Nanobody variants against a DUF2384 domain-containing protein

The starting design was a 126-residue nanobody that sat against its target, a DUF2384 domain-containing protein from Acetobacteraceae, mainly through CDR3. All structures and binding effects described here were computed, and none was measured.

Target sequence: MGHIQTTPPDIIRQGLPVTAANAAVEAGQISLAELDRLAIPRKTLAHRNTLGRLTAEQSDRLDRLLRMIGLAETTFGDARQAAIWLRRPTAALDGEAPLELLDTDVGCRMVENLLGRIAHGIAA

Starting nanobody: EVQLVESGGGLVQPGGSLRLSCAASGRTSSTGLMAWFRQAPGQEREFVAGIKLSVGKTLYADSVRGRFTNSRDNSKNTLYLQMNSLRAEDTAVYYCAATDYNYGYYLLIPEAFDYWGQGTLVTVSS

This is the structural model for those sequences.
Amino acid sequence: MGHIQTTPPDIIRQGLPVTAANAAVEAGQISLAELDRLAIPRKTLAHRNTLGRLTAEQSDRLDRLLRMIGLAETTFGDARQAAIWLRRPTAALDGEAPLELLDTDVGCRMVENLLGRIAHGIAA
Amino acid sequence: EVQLVESGGGLVQPGGSLRLSCAASGRTSSTGLMAWFRQAPGQEREFVAGIKLSVGKTLYADSVRGRFTNSRDNSKNTLYLQMNSLRAEDTAVYYCAATDYNYGYYLLIPEAFDYWGQGTLVTVSS
């Protein structure tokens, strides 16, 4: 398993700052379009700009999505390779790109399992 | 145990420059976060600039973007904050913070950080 720590529940319950979403976009981990589709609607980010906080539900979805992206980065040891893999349609996922499965808990578990096989030398 | 020591604060005129240093001692994770926060009187600690160590890219608060530059000297385990075009509103105690935890993304809030320096005062006044 990768070395991704879970975010403390209290931080999620209080709400992640909108800047956590903006930081992920600025760092190139995810695009605004992808974020809008997978976790946080664009209009929500616009309304909570600056010092705003996400709801607990939105924070949970954002945290999950970003942890999975971070897990891929850790697994490959290279952010660029992880970004390519996340967006590549993959037969092991019935032709879906791994990133597109990160909007549900089940999809995240499927992607995590696949990353685990890659980390242990089993081709995906 | 990680210990962080900030230095380089002082009094400077508006428009001036100052360079802060954060020397880290002890074991730091190659996958954690380091950041600068600041706190003006009567306000909560505010994010200034932060870096995810495994990526090496610094992100900035909008209020300092284009004026402040964060950099790191890995050989000295030291984080620098070059502050240019200083304004009165930049007056604050500046804190260096670090965590060994890899959350997978830039969680740049005070609650995410385990280690804190004692702070260095920056005063921007004419």

Residues are numbered sequentially along each chain, without an antibody numbering scheme. In CDR3, Tyr101, Asn102 and Tyr103 lay along the target's N-terminal loop at Gln5, while Gly104 and Tyr105 reached the target's Gln29 and Asp63, respectively. The binder's Lys57, Leu59 and Tyr106 covered the target helix bearing Ala23, Glu26 and Ala27, and framework Arg65 formed a salt bridge with that glutamate. The binder's Ile109 and Glu111 rested against target Ile11.

Each variant was compared with the working design, the best one up to that point. Mutations always refer to the nanobody.

1. G104Y put a large aromatic ring on the CDR3 glycine whose backbone hydrogen-bonded to target Gln29. The variant scored far below the working design and was dropped. It could not be placed reliably on the target, perhaps because this part of the loop had no room for a side chain.

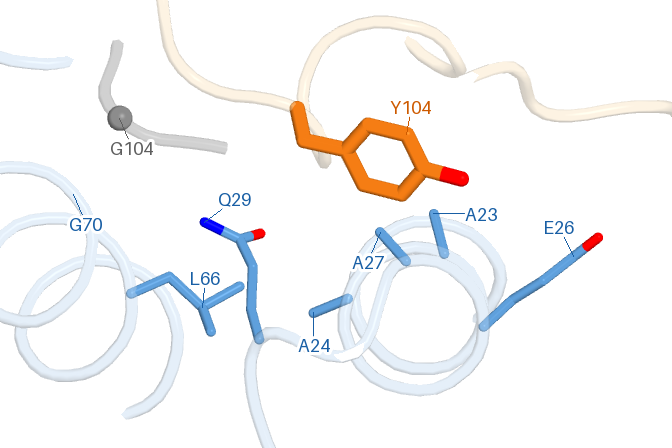
G104Y laid onto the earlier design's pose near Ala27, Gln29 and Leu66, with the old side chain gray, the new one orange and target residues blue. The close-ups each come from a single predicted structure, whose polar contacts are dashed; the description keeps to bonds found in a majority of the models.

2. G104N gave the same glycine, the partner of target Gln29, a smaller, polar side chain. This scored far below the working design. Asn104 kept the Gln29 bond, hydrogen-bonded to the backbone of target Gln5 and touched Arg67, and the binder's Tyr101 gained a bond to the backbone of target Thr6. However, Asn102 and Tyr103 lost interactions with target Gln5, and Ile109 left target Ile11. Accommodating the side chain seems to have disturbed the rest of CDR3.

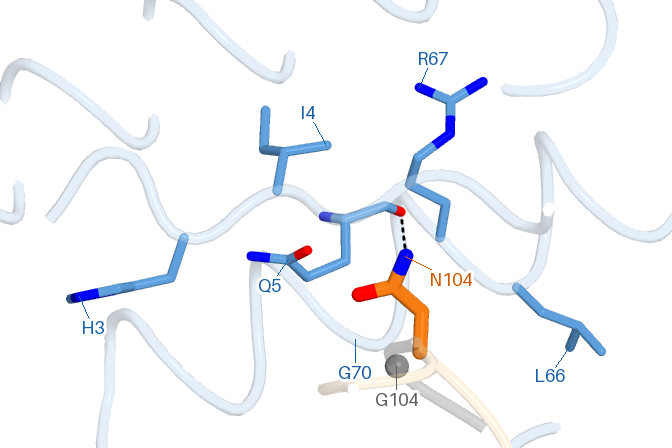
G104N beside target Gln5, Leu66 and Arg67.

3. K57H and Y106I were made together. Lys57 in CDR2 had hydrogen-bonded to the backbone of target Glu26 and touched Ala27, while Tyr106 in CDR3 covered target Ala23 and Ala27. The pair scored about level with the working design and was not kept. His57 lay against Glu26 and Ala27 without the hydrogen bond, and Ile106 reached only Ala23. New contacts from Tyr105 to target Leu16 and Ala20, and from Leu107 to target Pro17, may have offset the losses.

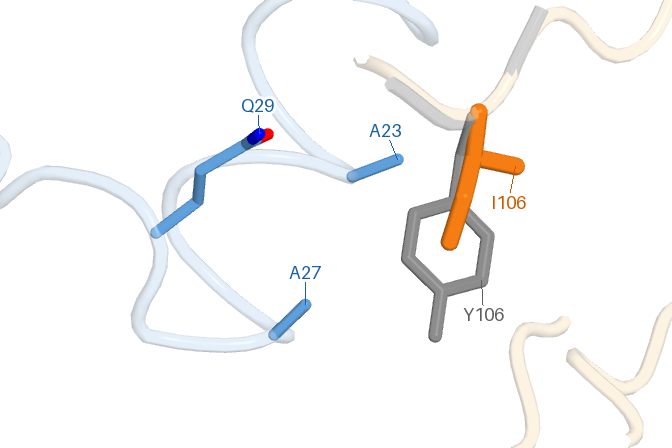
Y106I with target Ala23, Ala27 and Gln29.

4. Y105S and Y106P replaced adjacent CDR3 tyrosines. Tyr105 had hydrogen-bonded to target Thr7 and Asp63 and leaned against Leu66, and Tyr106 had covered the helix alanines. The result fell far below the working design, with no dependable binding arrangement. Serine lacks tyrosine's reach and proline constrains the backbone, so either change could have been responsible.

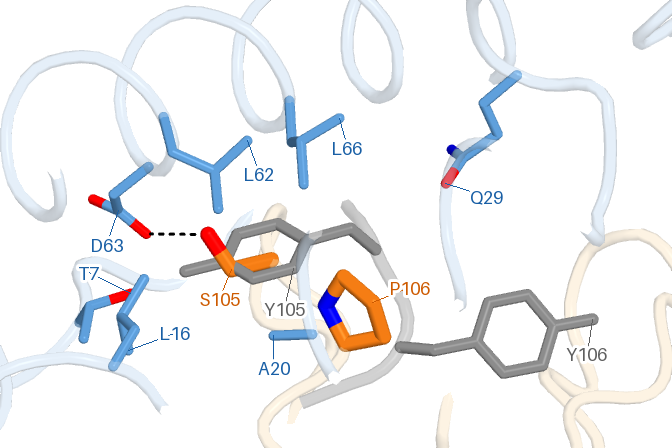
Y105S and Y106P among target Thr7, Ala20, Asp63 and Leu66.

5. L59V shortened the CDR2 leucine that rested on target Ala23 and Glu26. The variant scored above the working design and took its place. Val59 held both contacts, Tyr105 gained target Ala20, and Glu111 came away from target Ile11. A compact side chain branched at its first carbon (beta-branched) has fewer conformations available, and it may have seated more neatly against the helix.

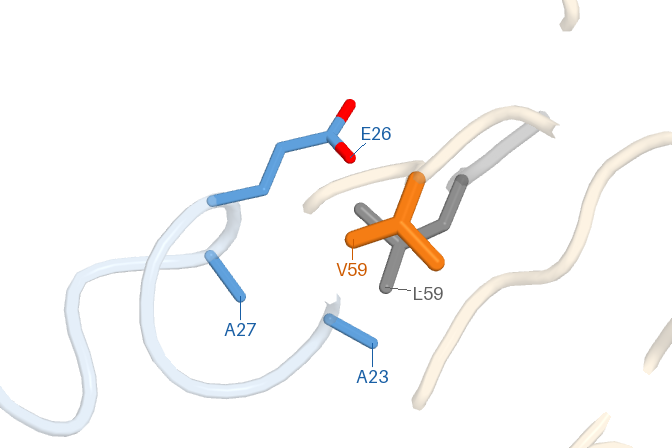
L59V facing target Ala23, Glu26 and Ala27.

6. Y101S and I109K changed both flanks of the CDR3 contact surface, where Tyr101 had touched target Gln5 and Ile109 had met target Ile11 and Pro17. Together they scored far below the working design, and the complex could not be modelled with confidence. Placing a charge against a nonpolar patch was a plausible cause, although the loss of the ring at 101 could also have contributed.

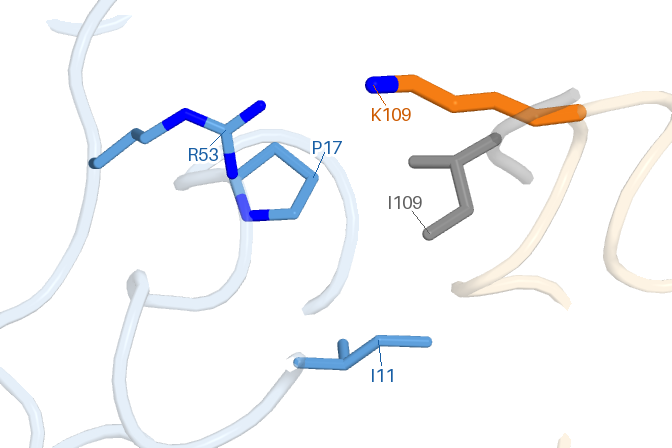
I109K near target Ile11, Pro17 and Arg53.

7. V59I added a carbon to the valine facing target Ala23 and Glu26, and Y101F removed the hydroxyl from the ring beside target Gln5. This combination scored above the working design, so both mutations were carried forward. Each new residue kept its predecessor's partners, while Lys57 lost its hydrogen bond to the target Glu26 backbone. Isoleucine offers more nonpolar surface with the same beta-branching, which may have helped, but the contacts did not explain the gain or show which mutation supplied it.

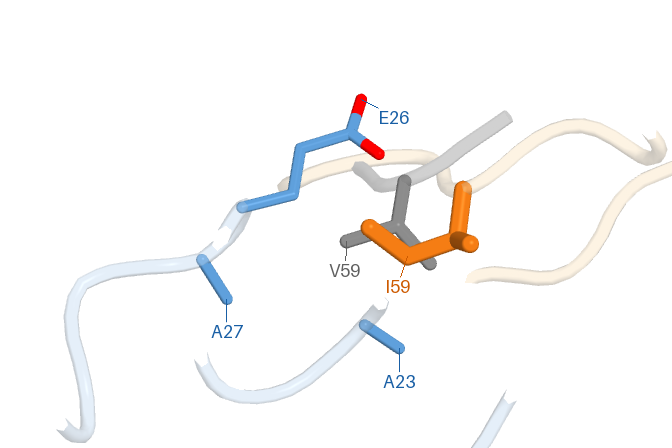
V59I against target Ala23, Glu26 and Ala27.

8. I109L exchanged the CDR3 isoleucine on target Ile11 and Pro17 for its isomer. It scored below the working design and was set aside. Leu109 retained only Pro17, with the binder's Leu107 picking up Ile11. Since size and hydrophobicity hardly changed, isoleucine's shape probably spanned this patch better.

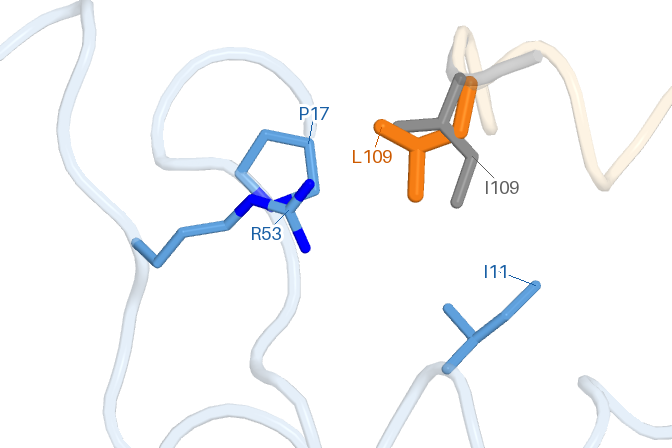
I109L with target Ile11, Pro17 and Arg53.

9. N102V altered the CDR3 asparagine whose backbone paired with that of target Gln5. The score dropped far below that of the working design. The nanobody settled in a different position, with Val102 against target Ile4 and a new salt bridge from Lys52 to target Glu73. Gly104, Tyr105 and Ile109 lost target Gln29, Ala20 and Ile11, respectively. Although the original bond used only backbone atoms, the asparagine side chain may have supported the loop shape that allowed it.

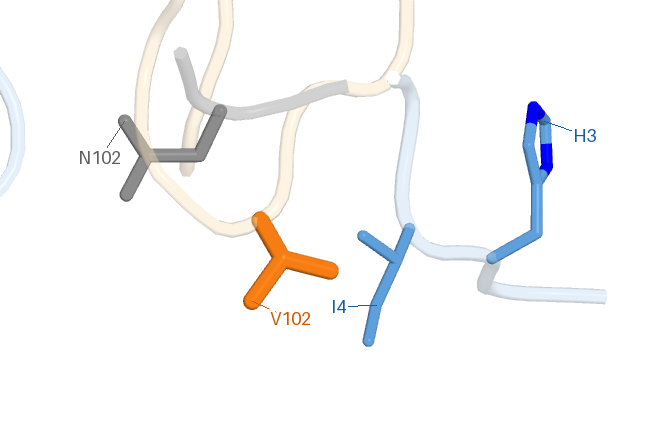
N102V near target His3 and Ile4, with the old binder laid onto the new pose.

10. F101L and G104A replaced the ring beside target Gln5 with an aliphatic chain and added a methyl group to the glycine bonded to target Gln29. The variant scored far below the working design and yielded no trustworthy complex. This fit the earlier sensitivity of position 104, but the leucine could have shared the blame.

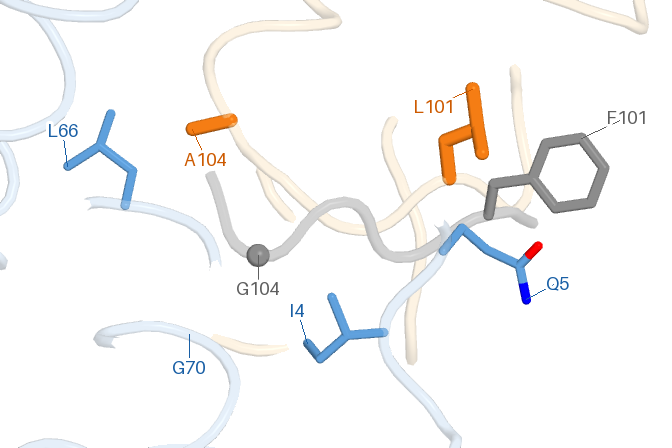
F101L and G104A laid onto the earlier design's pose, with target Ile4, Gln5, Leu66 and Gly70.

11. N102A trimmed the asparagine paired with target Gln5 to a methyl group. Alanine scored far below the working design, leaving the nanobody's placement uncertain. Valine's bulk was therefore unlikely to be the whole explanation in variant 9. Both replacements removed the polar amide, which may have helped organize the loop.

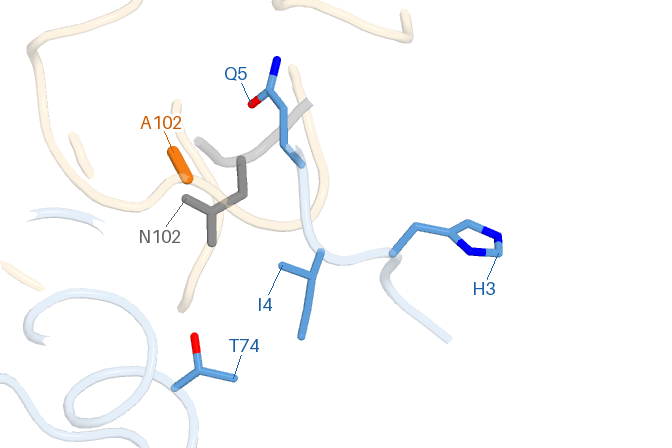
N102A near target His3, Ile4, Gln5 and Thr74.

12. L107M changed a CDR3 leucine that only grazed target Thr7 and Leu16. The mutation scored far below the working design. Met107 made no lasting contact with the target, and other binder residues lost interactions: Tyr105 its hydrogen bond to Thr7, Tyr103 its contact with Gln5, and Lys57 its contact with Glu26. The salt bridge from Lys52 to target Glu73 reappeared. Leucine may have braced CDR3 in a way the more flexible methionine could not.

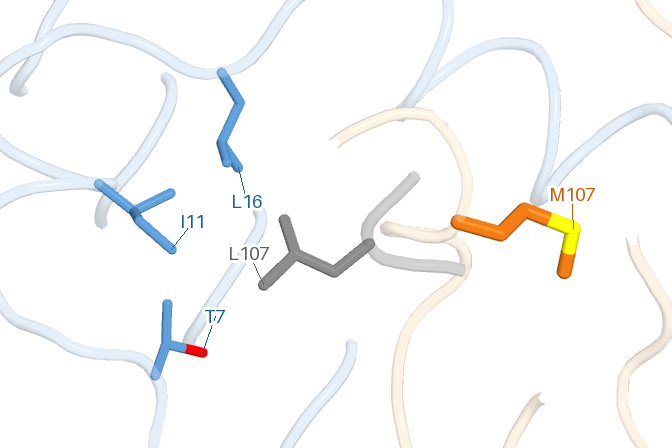
L107M beside target Thr7, Ile11 and Leu16.

13. Y106F took the hydroxyl off the tyrosine covering target Ala23 and Ala27. Its score was essentially unchanged from the working design, and the tyrosine stayed. Phe106 covered the same alanines, suggesting that nonpolar surface did the work here and the hydroxyl added little.

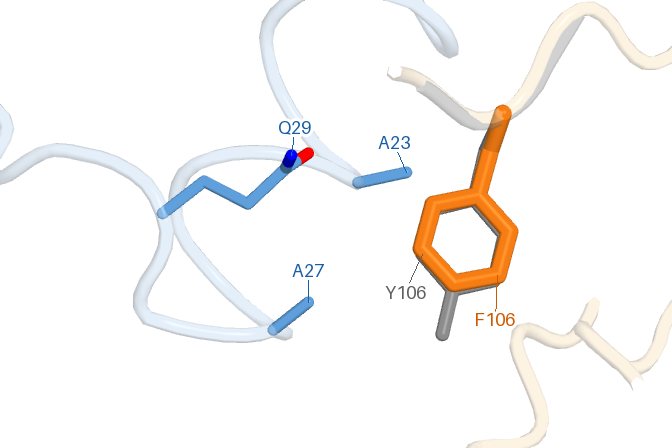
Y106F over target Ala23 and Ala27, with Gln29 nearby.

14. I59F introduced an aromatic ring where CDR2 met target Ala23 and Glu26. That put the variant far below the working design. Phe59 had no consistent partner on the target, probably because the rigid ring was too bulky to sit against the helix as the aliphatic residues had.

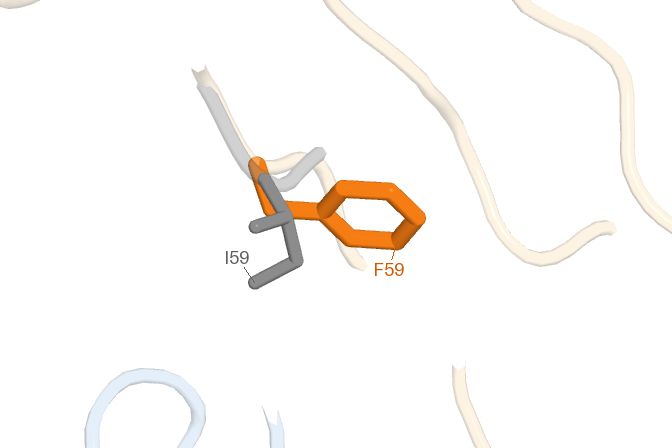
I59F with the old binder laid onto the new pose and no target residue close enough to be drawn.

15. G104D placed a short acidic side chain on the glycine bonded to target Gln29. It scored far below the working design, and no convincing binding mode emerged. Burying a charge could have been costly, but neutral replacements had also fared badly, pointing to limited space or a backbone conformation that needed glycine.

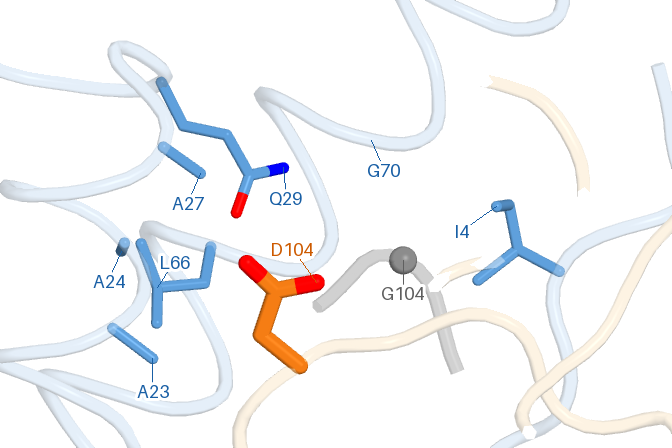
G104D laid onto the earlier design's pose, near target Ala27, Gln29, Leu66 and Gly70.

16. G104L gave that glycine, still bonded to target Gln29, a branched nonpolar side chain. Leucine also scored far below the working design, without a well-defined position on the target. With aromatic, polar, acidic and aliphatic replacements behaving alike, the likely problem was having a side chain at all.

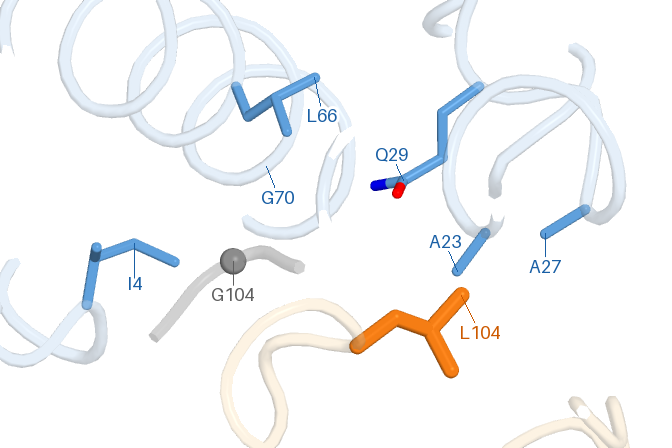
G104L laid onto the earlier design's pose, near target Ile4, Ala27, Gln29 and Leu66.

17. I59L restored the original leucine opposite target Ala23 and Glu26, while L108P changed a CDR3 residue that had no regular target partner. The pair scored far below the working design. Pro108 reached target Thr19 and Ala20, and Lys52 again bridged to target Glu73. However, Leu59 and Lys57 lost target Glu26, Tyr105 lost Ala20, and Tyr106 lost Ala27. Proline may have reshaped CDR3, but leucine had already scored below valine at 59, so the effects could not be separated.

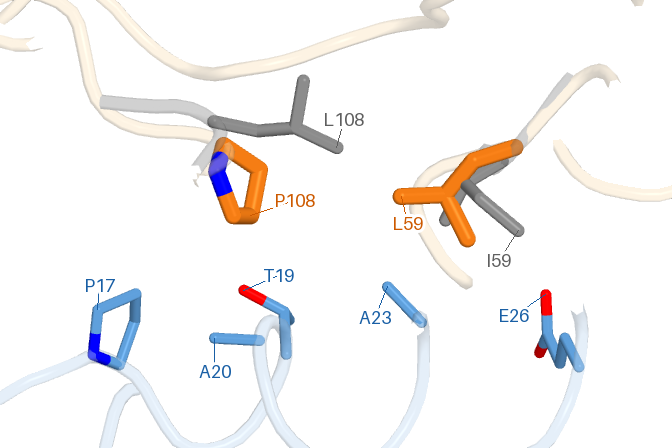
I59L and L108P along target Pro17, Thr19, Ala20, Ala23 and Glu26.

The best design overall was variant 7, which carried L59I and Y101F relative to the start. It scored above the starting design, and its interface was predicted with confidence.

Final nanobody: EVQLVESGGGLVQPGGSLRLSCAASGRTSSTGLMAWFRQAPGQEREFVAGIKLSVGKTIYADSVRGRFTNSRDNSKNTLYLQMNSLRAEDTAVYYCAATDFNYGYYLLIPEAFDYWGQGTLVTVSS

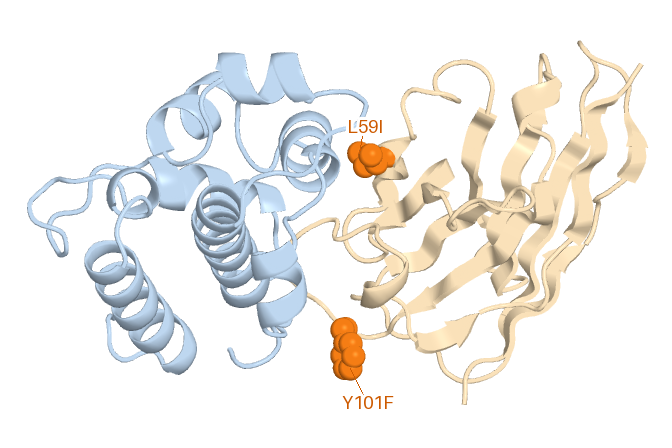
The whole final complex, with the target pale blue, the binder pale orange and the side chains that differ from the start as orange spheres.

The predictions favored a binder that preserved the shape of CDR3. Its interface rested on Asn102 pairing with the backbone of target Gln5, Gly104 bonding to target Gln29, and Tyr105 hydrogen-bonding to target Thr7 and Asp63 amid Leu16, Ala20 and Leu66. Aromatic rings at 101 and 103 lined the target's N-terminal loop, although neither these nor Tyr105 was varied alone. Isoleucine was preferred at 109 over target Ile11 and Pro17, and leucine at 107 despite its minimal contact.

Against the target's Ala23 to Ala27 helix, the predictions favored valine or isoleucine at 59 and accepted tyrosine or phenylalanine at 106, with the binder's Arg65 paired to Glu26. They argued against any side chain at 104, small nonpolar residues at 102, methionine at 107 and a bulky ring at 59. New contacts were no reason to expect tighter binding when established ones were lost: the salt bridge from Lys52 to target Glu73 arose only in variants that scored far below the working design.